The binder covered a patch of a bacterial glutaredoxin domain-containing protein where helices meet loops. The helices presented alanine, leucine, methionine and isoleucine along with a glutamine and arginines, and the loops added tryptophan, cysteine, serine and another arginine.

Target sequence: MTTLSTVSPRGRMAAPSVRPVVVYGRRWCALTQMVRRYLDRSAIPYRYVDLDQHPEVHSQLAWMTGGRVVNPVVDVGGRLLVQPSIGELQWSLRRGGRR

The starting design was a 92-residue minibinder that met this surface with its first two helices and the loop between them.

Starting sequence: DDGDDGGDSLPDMRARVRRHKAIISRYINIMGDHAELMDAEDQRLLREYSELLRQYSAAAEAGDIARARRLKARIKRANRKLKRRIIRKLAQ

Modelled complex:
Amino acid sequence: MTTLSTVSPRGRMAAPSVRPVVVYGRRWCALTQMVRRYLDRSAIPYRYVDLDQHPEVHSQLAWMTGGRVVNPVVDVGGRLLVQPSIGELQWSLRRGGRR
Amino acid sequence: DDGDDGGDSLPDMRARVRRHKAIISRYINIMGDHAELMDAEDQRLLREYSELLRQYSAAAEAGDIARARRLKARIKRANRKLKRRIIRKLAQ
């Protein structure tokens, strides 16, 4: 299992804070920014990876998602959601990283 | 014609890009603030509108006026369709 937002397998960085949500998308992508607005409004912590600044991550995401549209991809507890609906995102947030 | 086609100078096209960027920014905020009301088609339309605007901006900067005109029509349609859906949903 490889996380797309970070370097390869990580050692034991200090017990990482829970980061159940990573949003991947281009800054110019309106749908990406809408998802970020939703997460911000919902007070859900997340990390944002700007794919314009990380083309290697963009290529990796495209490969992992079958070459489909890669903006946004939301990682919820290791589960990659490609262009999720808000309902899909909400459902995954309840399950991913809770507990 | 009263300006519908006369707005194809580079400054006019750049102003059009700025105007639509502002509109998209408002839709991003509204849709994010009311995300539970938005469905997959609303999201598809937002993506389409934004992508068409990006293509329009590139065509304008490249001097490809014919492509820019075709994209302008599509941008107006995408905006109208998404606006109508957002208004309908917020009125519930």
């Amino acid at each position: 299992m490889t996380t797309l937002s970070t370097v390869s397998p990580r050692g034991r960085m200090a017990a990482p804070s829970v980061r159940p949500v990573v949003v991947y998308g281009r800054r110019w992508c309106a749908l990406t920014q809408m998802v970020r607005r939703y997460l911000d409004r919902s007070a859900i912590p997340y990390r944002y990876v700007d794919l314009d600044q990380h083309p290697e991550v963009h290529s990796q995401l495209a490969w992992m998602t079958g070459g489909r549209v890669v903006n946004p991809v939301v990682d919820v507890g290791g589960r990659l959601l490609v262009q999720p609906s808000i309902g899909e995102l909400q459902w995954s947030l309840r399950r991913g990283g809770r507990r | 014609d009263d300006g519908d086609d006369g707005g194809d100078s580079l400054p006019d096209m750049r102003a059009r890009v700025r105007r639509h960027k502002a509109i998209i920014s408002r839709y991003i905020n509204i849709m994010g603030d009311h995300a539970e009301l938005m469905d997959a088609e609303d999201q598809r339309l937002l993506r389409e509108y934004s992508e068409l605007l990006r293509q329009y901006s590139a065509a304008a900067e490249a001097g490809d006026i014919a492509r820019a005109r075709r994209l302008k029509a599509r941008i107006k349609r995408a905006n109208r369709k998404l606006k109508r859906r957002i208004i309908r949903k917020l009125a519930q």

All structures and binding outcomes described here were computed, and none was measured. Each mutant was made from the best design so far and compared with it.

The first mutant carried R47V, in binder helix 2, where the arginine had rested against the target's Q83. Predicted affinity decreased. The mutant could not be placed reliably on the target, so its contacts gave no explanation, although valine branches close to the backbone and is often an awkward fit in a helix.

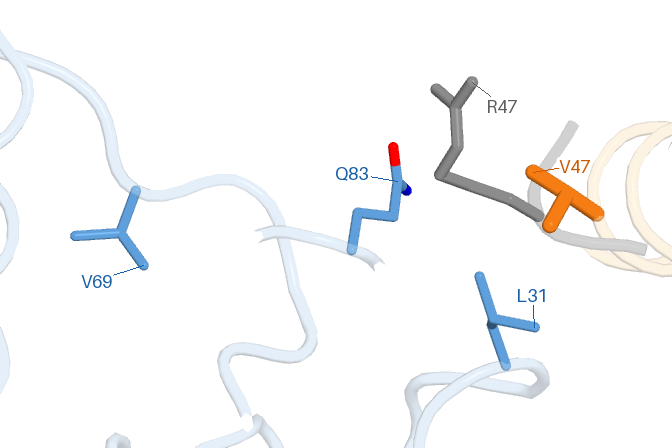
R47V near the target's L31, V69 and Q83, with the old side chain in gray, the new one in orange and target residues in blue. The close-ups each come from a single predicted structure, whose polar contacts are dashed; the text follows the consensus of the predictions, so the two can differ.

L46A shortened a helix 2 leucine that had lain against the target's A30, L31 and M34. This mutant ranked lower than the starting design and had no dependable bound structure. Alanine was probably too small to cover that hydrophobic patch.

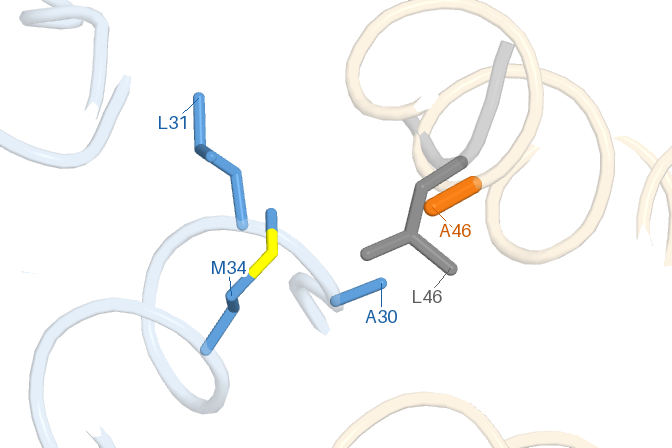
L46A beside the target's A30, L31 and M34.

In the binder's connecting loop, E36G removed a glutamate that had only grazed the target's I86 and Q90. Predicted binding was reduced, and the binder's position became uncertain. Such faint contacts hardly explained the result; glycine may have made the loop too flexible.

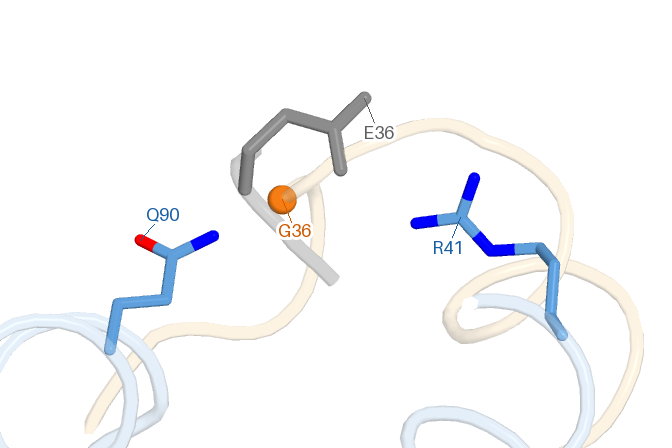
E36G, laid onto the earlier design's pose, with the target's R41 and Q90.

M31I and R54T were made together. The binder's M31, in helix 1, had touched the target's M34, and its R54, in helix 2, had leaned on the target's W28. The pair was expected to hurt binding, and no clear docking arrangement emerged. Both mutations replaced a long, flexible side chain with a shorter, branched one that may not have reached its partner, but their effects could not be separated.

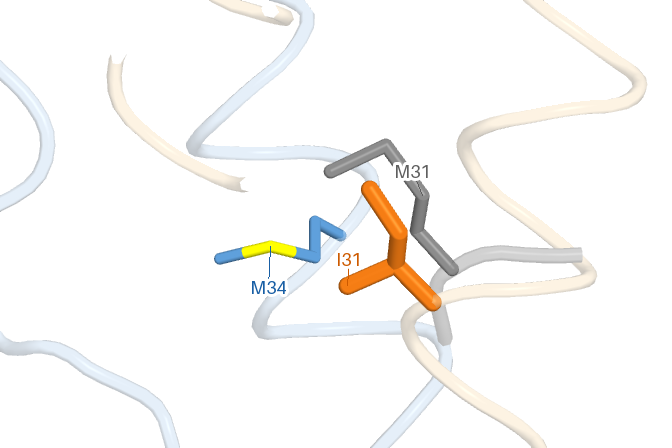
M31I next to the target's M34.

I24F put an aromatic ring in helix 1, where isoleucine had just brushed the target's A30. The mutant ranked lower. Its placement was unresolved, leaving only the guess that the ring was too bulky for this position.

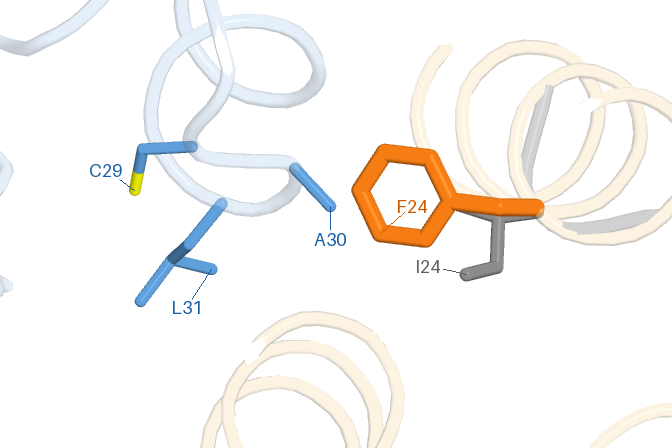
I24F, overlaid on the earlier design's pose, with the target's C29, A30 and L31.

L46M exchanged the binder leucine over the target's A30, L31 and M34 for another hydrophobic residue of similar size. Predicted affinity decreased, and the modelled complex was unreliable. Taken with L46A, this suggested that the patch favored leucine's branched shape as well as its nonpolar character.

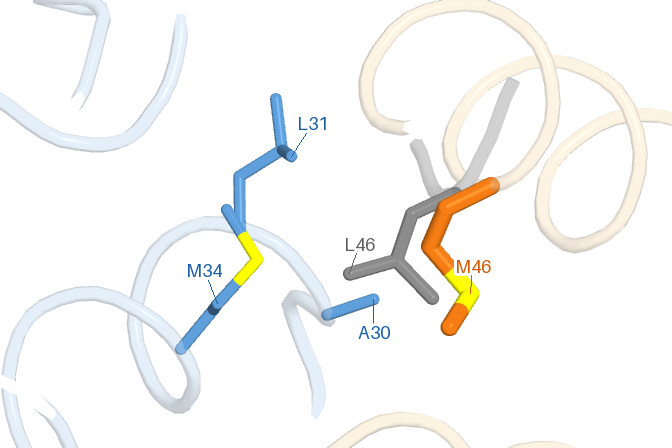
L46M with the target's A30, L31 and M34.

The next mutant combined N29V in helix 1 with A35L in the loop. The asparagine had lain against the target's R37, and the alanine against the target's Y38 and I86. Predicted binding was reduced, with no trustworthy contacts to inspect. Losing a polar group beside the arginine could have been responsible, as could crowding from the larger loop residue.

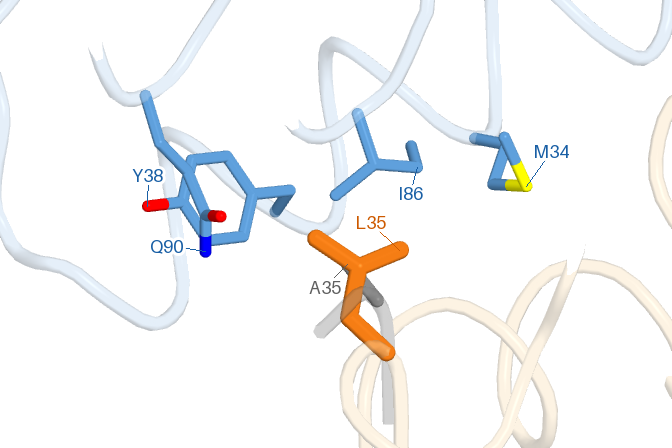
A35L among the target's M34, Y38, I86 and Q90.

R47G removed altogether the helix 2 side chain that had met the target's Q83. Predicted affinity increased greatly, and this became the best design so far, with G47 carried forward. The glycine itself only skimmed the target's L31, but contacts changed elsewhere. The binder's V17 reached the target's W28, its S50 met the target's C29, and its Q43 hydrogen-bonded to the backbone of the target's Q83, while some packing on the target's M34, Y38 and R41 was lost. Since valine had ranked lower here, removing the charge was evidently not enough. Having no side chain probably let the helix settle against the target, outweighing glycine's usual cost to helix stability.

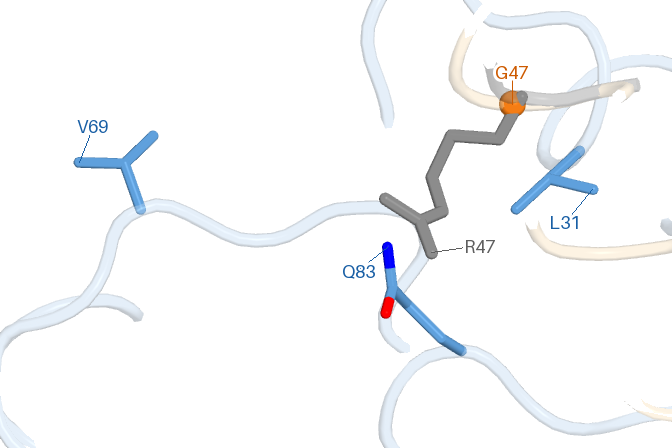
R47G near the target's L31, V69 and Q83.

S50Y enlarged a helix 2 serine that had sat against the target's C29 and A30 and hydrogen-bonded to the backbone of the latter. It ranked far lower than the R47G design, and no convincing complex was predicted. Tyrosine probably could not fit where serine had, or return its hydroxyl to the same backbone partner.

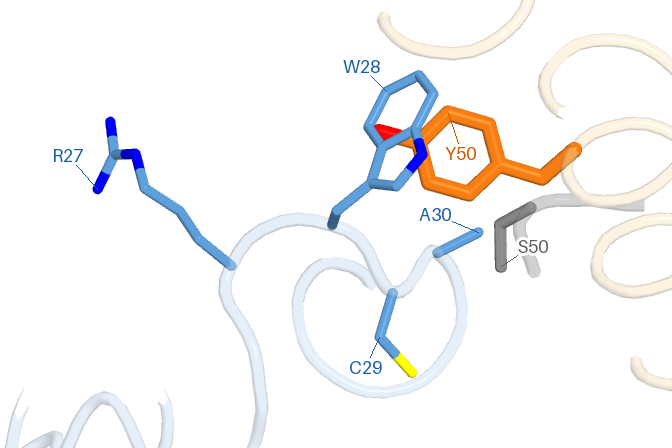
S50Y beside the target's R27, W28, C29 and A30.

K21A trimmed a helix 1 lysine that had lain along the target's W28. Predicted binding was sharply reduced. Alanine made no lasting contact with the target, and the contacts that the binder's V17, Q43 and S50 had gained with R47G disappeared as the older packing returned. The lysine's long hydrocarbon stem likely helped hold the tryptophan ring and, with it, that end of the interface.

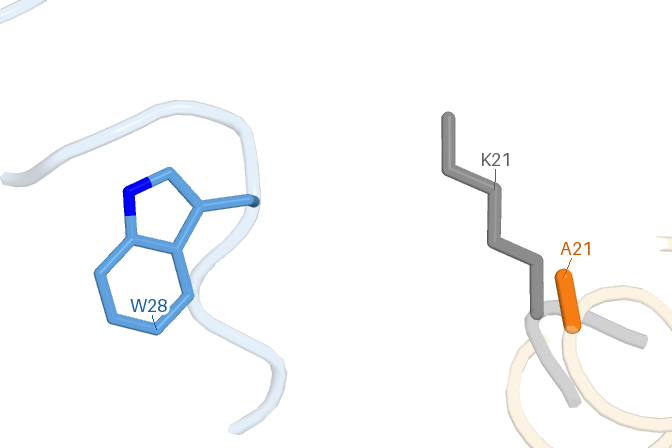
K21A next to the target's W28.

L53R and R54E changed neighbors in helix 2. Both original residues had touched the target's W28, and the binder's R54 had also been close to the like charge of the target's R26. Predicted affinity decreased steeply. R53 found no stable partner, E54 made only glancing contact with those two target residues, and the binder's V17 and K21 came off the tryptophan too. Any relief of charge repulsion was apparently outweighed by lost packing around the ring, though neither mutation could be blamed alone.

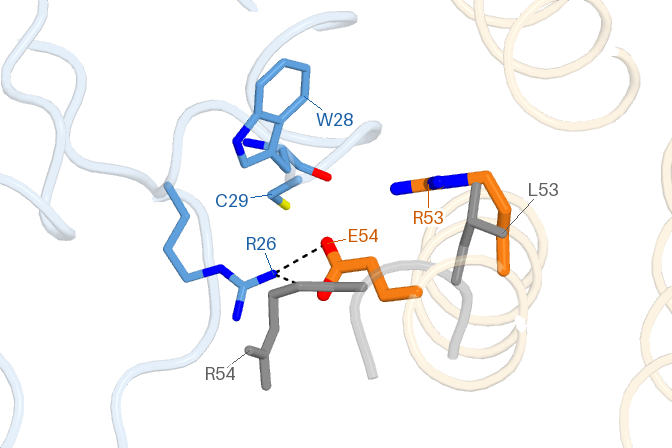
L53R and R54E with the target's R26, W28 and C29.

N29D was paired with Q43Y. In helix 1, the asparagine had hydrogen-bonded to the target's R37; in helix 2, the glutamine had touched the target's L31 and bonded to its backbone at Q83. Predicted binding was improved, and both mutations joined R47G in the best design so far. The binder's D29 formed salt bridges with the target's R37 and R41, while Y43 spread over the target's L31, M34 and S85 and hydrogen-bonded to its backbone at I86. The target's R37 lost its salt bridge to the binder's D33 but gained hydrogen bonds with the binder's S25 and packing from its I28. An acid facing arginines and a ring covering nonpolar surface were both plausible sources of the gain, and neither was tested alone.

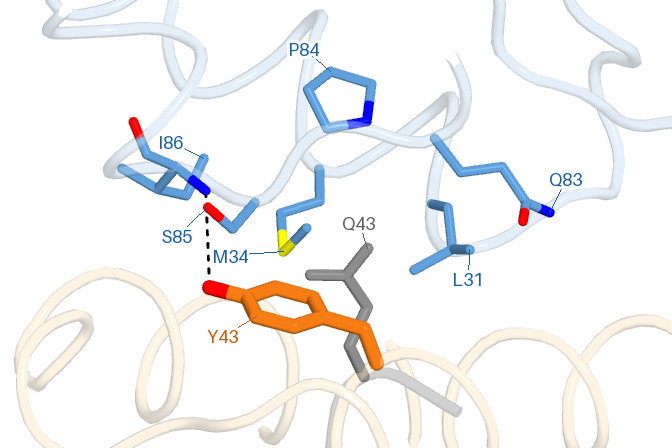
Q43Y among the target's L31, M34, Q83, P84, S85 and I86.

L46N placed a polar amide in helix 2 where leucine had been covering the target's A30 and L31. The mutant ranked far lower, and the binder shifted on the target. Asparagine hydrogen-bonded to the target's backbone at W28 and A30 and touched its C29 and A30, while the binder's S25 left the target's R37 for W28. The new hydrogen bonds apparently did not make up for losing leucine's hydrophobic fit.

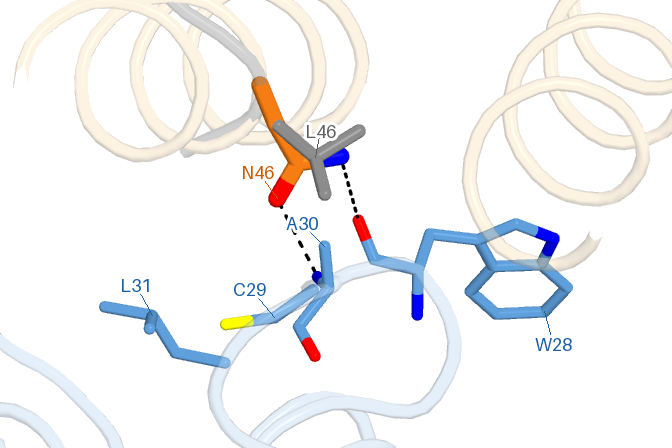
L46N, with the old binder laid onto the new pose, beside the target's W28, C29, A30 and L31.

L53K altered only the helix 2 leucine that had rested on the target's W28. It was expected to hurt binding severely. Lysine kept no consistent contact, and the binder's V17 and K21 again lost the tryptophan, despite added contacts at the target's M34 and R37. The resemblance to the L53R and R54E mutant suggested that a charged residue at binder position 53 was enough to disturb the cluster around the ring.

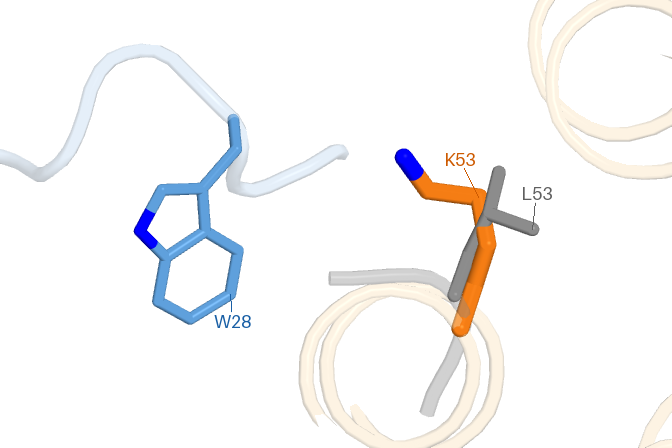
L53K next to the target's W28.

I28E came with L53V. The helix 1 isoleucine had nestled among the target's A30, Q33, M34 and R37, and the helix 2 leucine against the target's W28. Predicted binding was greatly reduced, and the binder had no well-defined position. Glutamate may have put a charge on a largely nonpolar spot, and valine may have fallen short of the tryptophan; either could have accounted for the result.

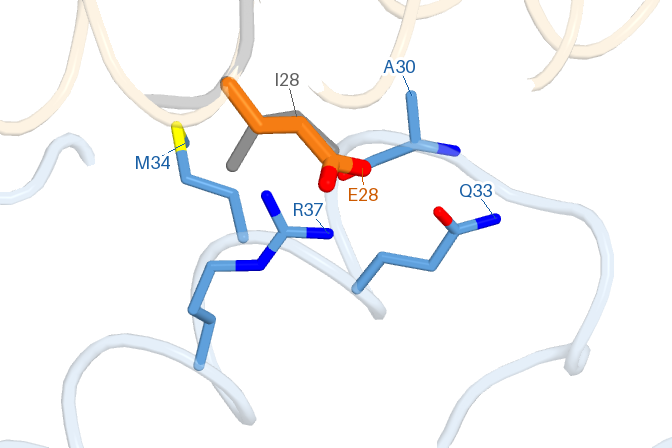
I28E, superimposed on the earlier design's pose, with the target's A30, Q33, M34 and R37.

S25K and L46Y replaced the helix 1 serine that had hydrogen-bonded to the target's R37 and the helix 2 leucine over the target's A30 and L31. A large decrease in predicted affinity followed, without a reliable bound structure. Lysine could have repelled the arginine, and tyrosine was another departure from leucine's shape, but the share of each was unknown.

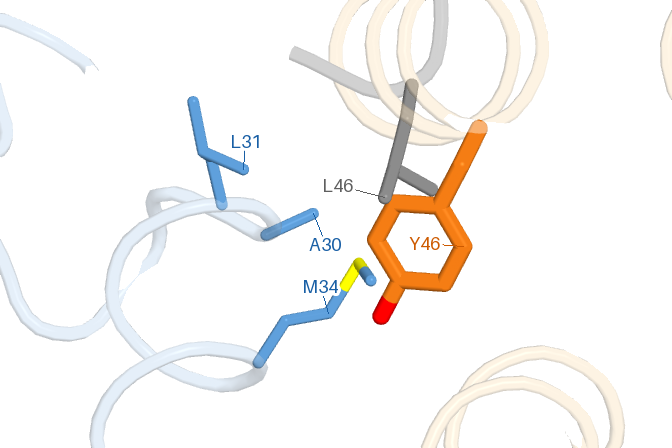
L46Y beside the target's A30, L31 and M34.

I24L and D29Y both lay in helix 1, where the isoleucine had lightly touched the target's A30 and the aspartate had paired with the target's R37 and R41. This mutant ranked far lower and could not be docked with any certainty. Tyrosine could not have kept the salt bridges, which offered a likely reason, although I24L may also have contributed.

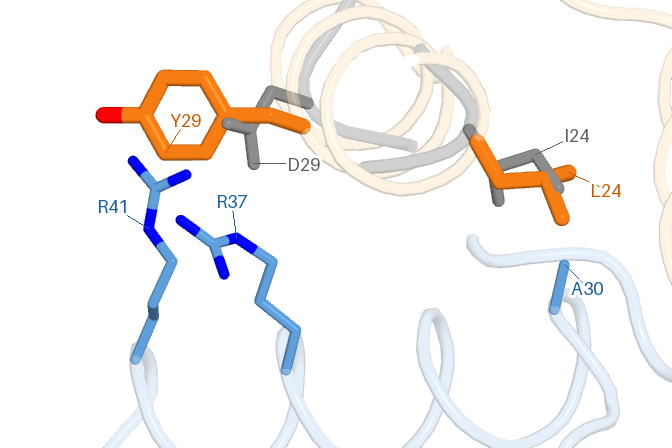
D29Y and I24L with the target's A30, R37 and R41.

I28M and D29E changed adjacent helix 1 residues, the isoleucine against the target's A30, Q33, M34 and R37 and the aspartate bridging the target's R37 and R41. Predicted affinity decreased greatly. Both new side chains nevertheless kept the same partners. Elsewhere, the binder's S25 lost a backbone hydrogen bond with the target's R37, and its L46 gained contact with the target's M34. These small differences did not explain so large a drop, though longer, more flexible side chains may have held the same partners less precisely.

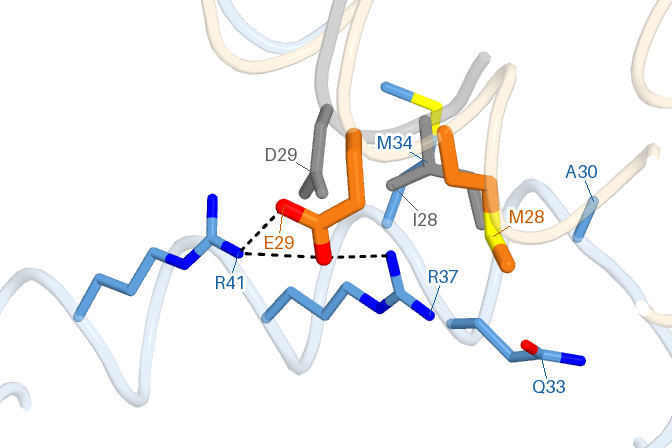
I28M and D29E among the target's A30, Q33, M34, R37 and R41.

The best design overall carried N29D, Q43Y and R47G. It ranked far higher than the starting design, and its interface was predicted with confidence.

Final sequence: DDGDDGGDSLPDMRARVRRHKAIISRYIDIMGDHAELMDAEDYRLLGEYSELLRQYSAAAEAGDIARARRLKARIKRANRKLKRRIIRKLAQ

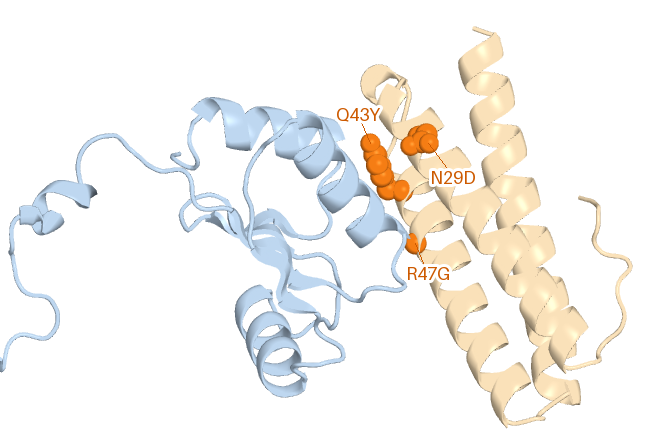
The whole final complex, with the target in pale blue, the binder in pale orange and the side chains that differ from the start as orange spheres.

The predictions favored a binder that surrounded the target's W28 with hydrocarbon, supplied by V17, L53 and the long stems of K21 and R54, with S57 alongside. Over the target's A30, L31 and M34, they favored isoleucine at binder position 28 and specifically leucine at 46. Nearby, they preferred very small binder residues: glycine at 47, and serine at 50 to bond to the target's backbone. Aspartate at binder position 29 and tyrosine at 43 were favored as a pair, the acid facing the target's R37 and R41 with support from the binder's S25, and the ring extending the hydrophobic cover toward the target's I86.

The single changes to avoid, according to the predictions, were shortening the binder's K21 to alanine, putting a positive charge at 53, replacing L46, adding an aromatic ring at 24 or 50, and using valine at 47 or glycine at 36. Replacing I28 or D29 was disfavored in every double mutant that did so, even when the chemistry was conserved, which suggested that predicted binding to this target depended on side-chain length and shape as well as on charge and hydrophobicity.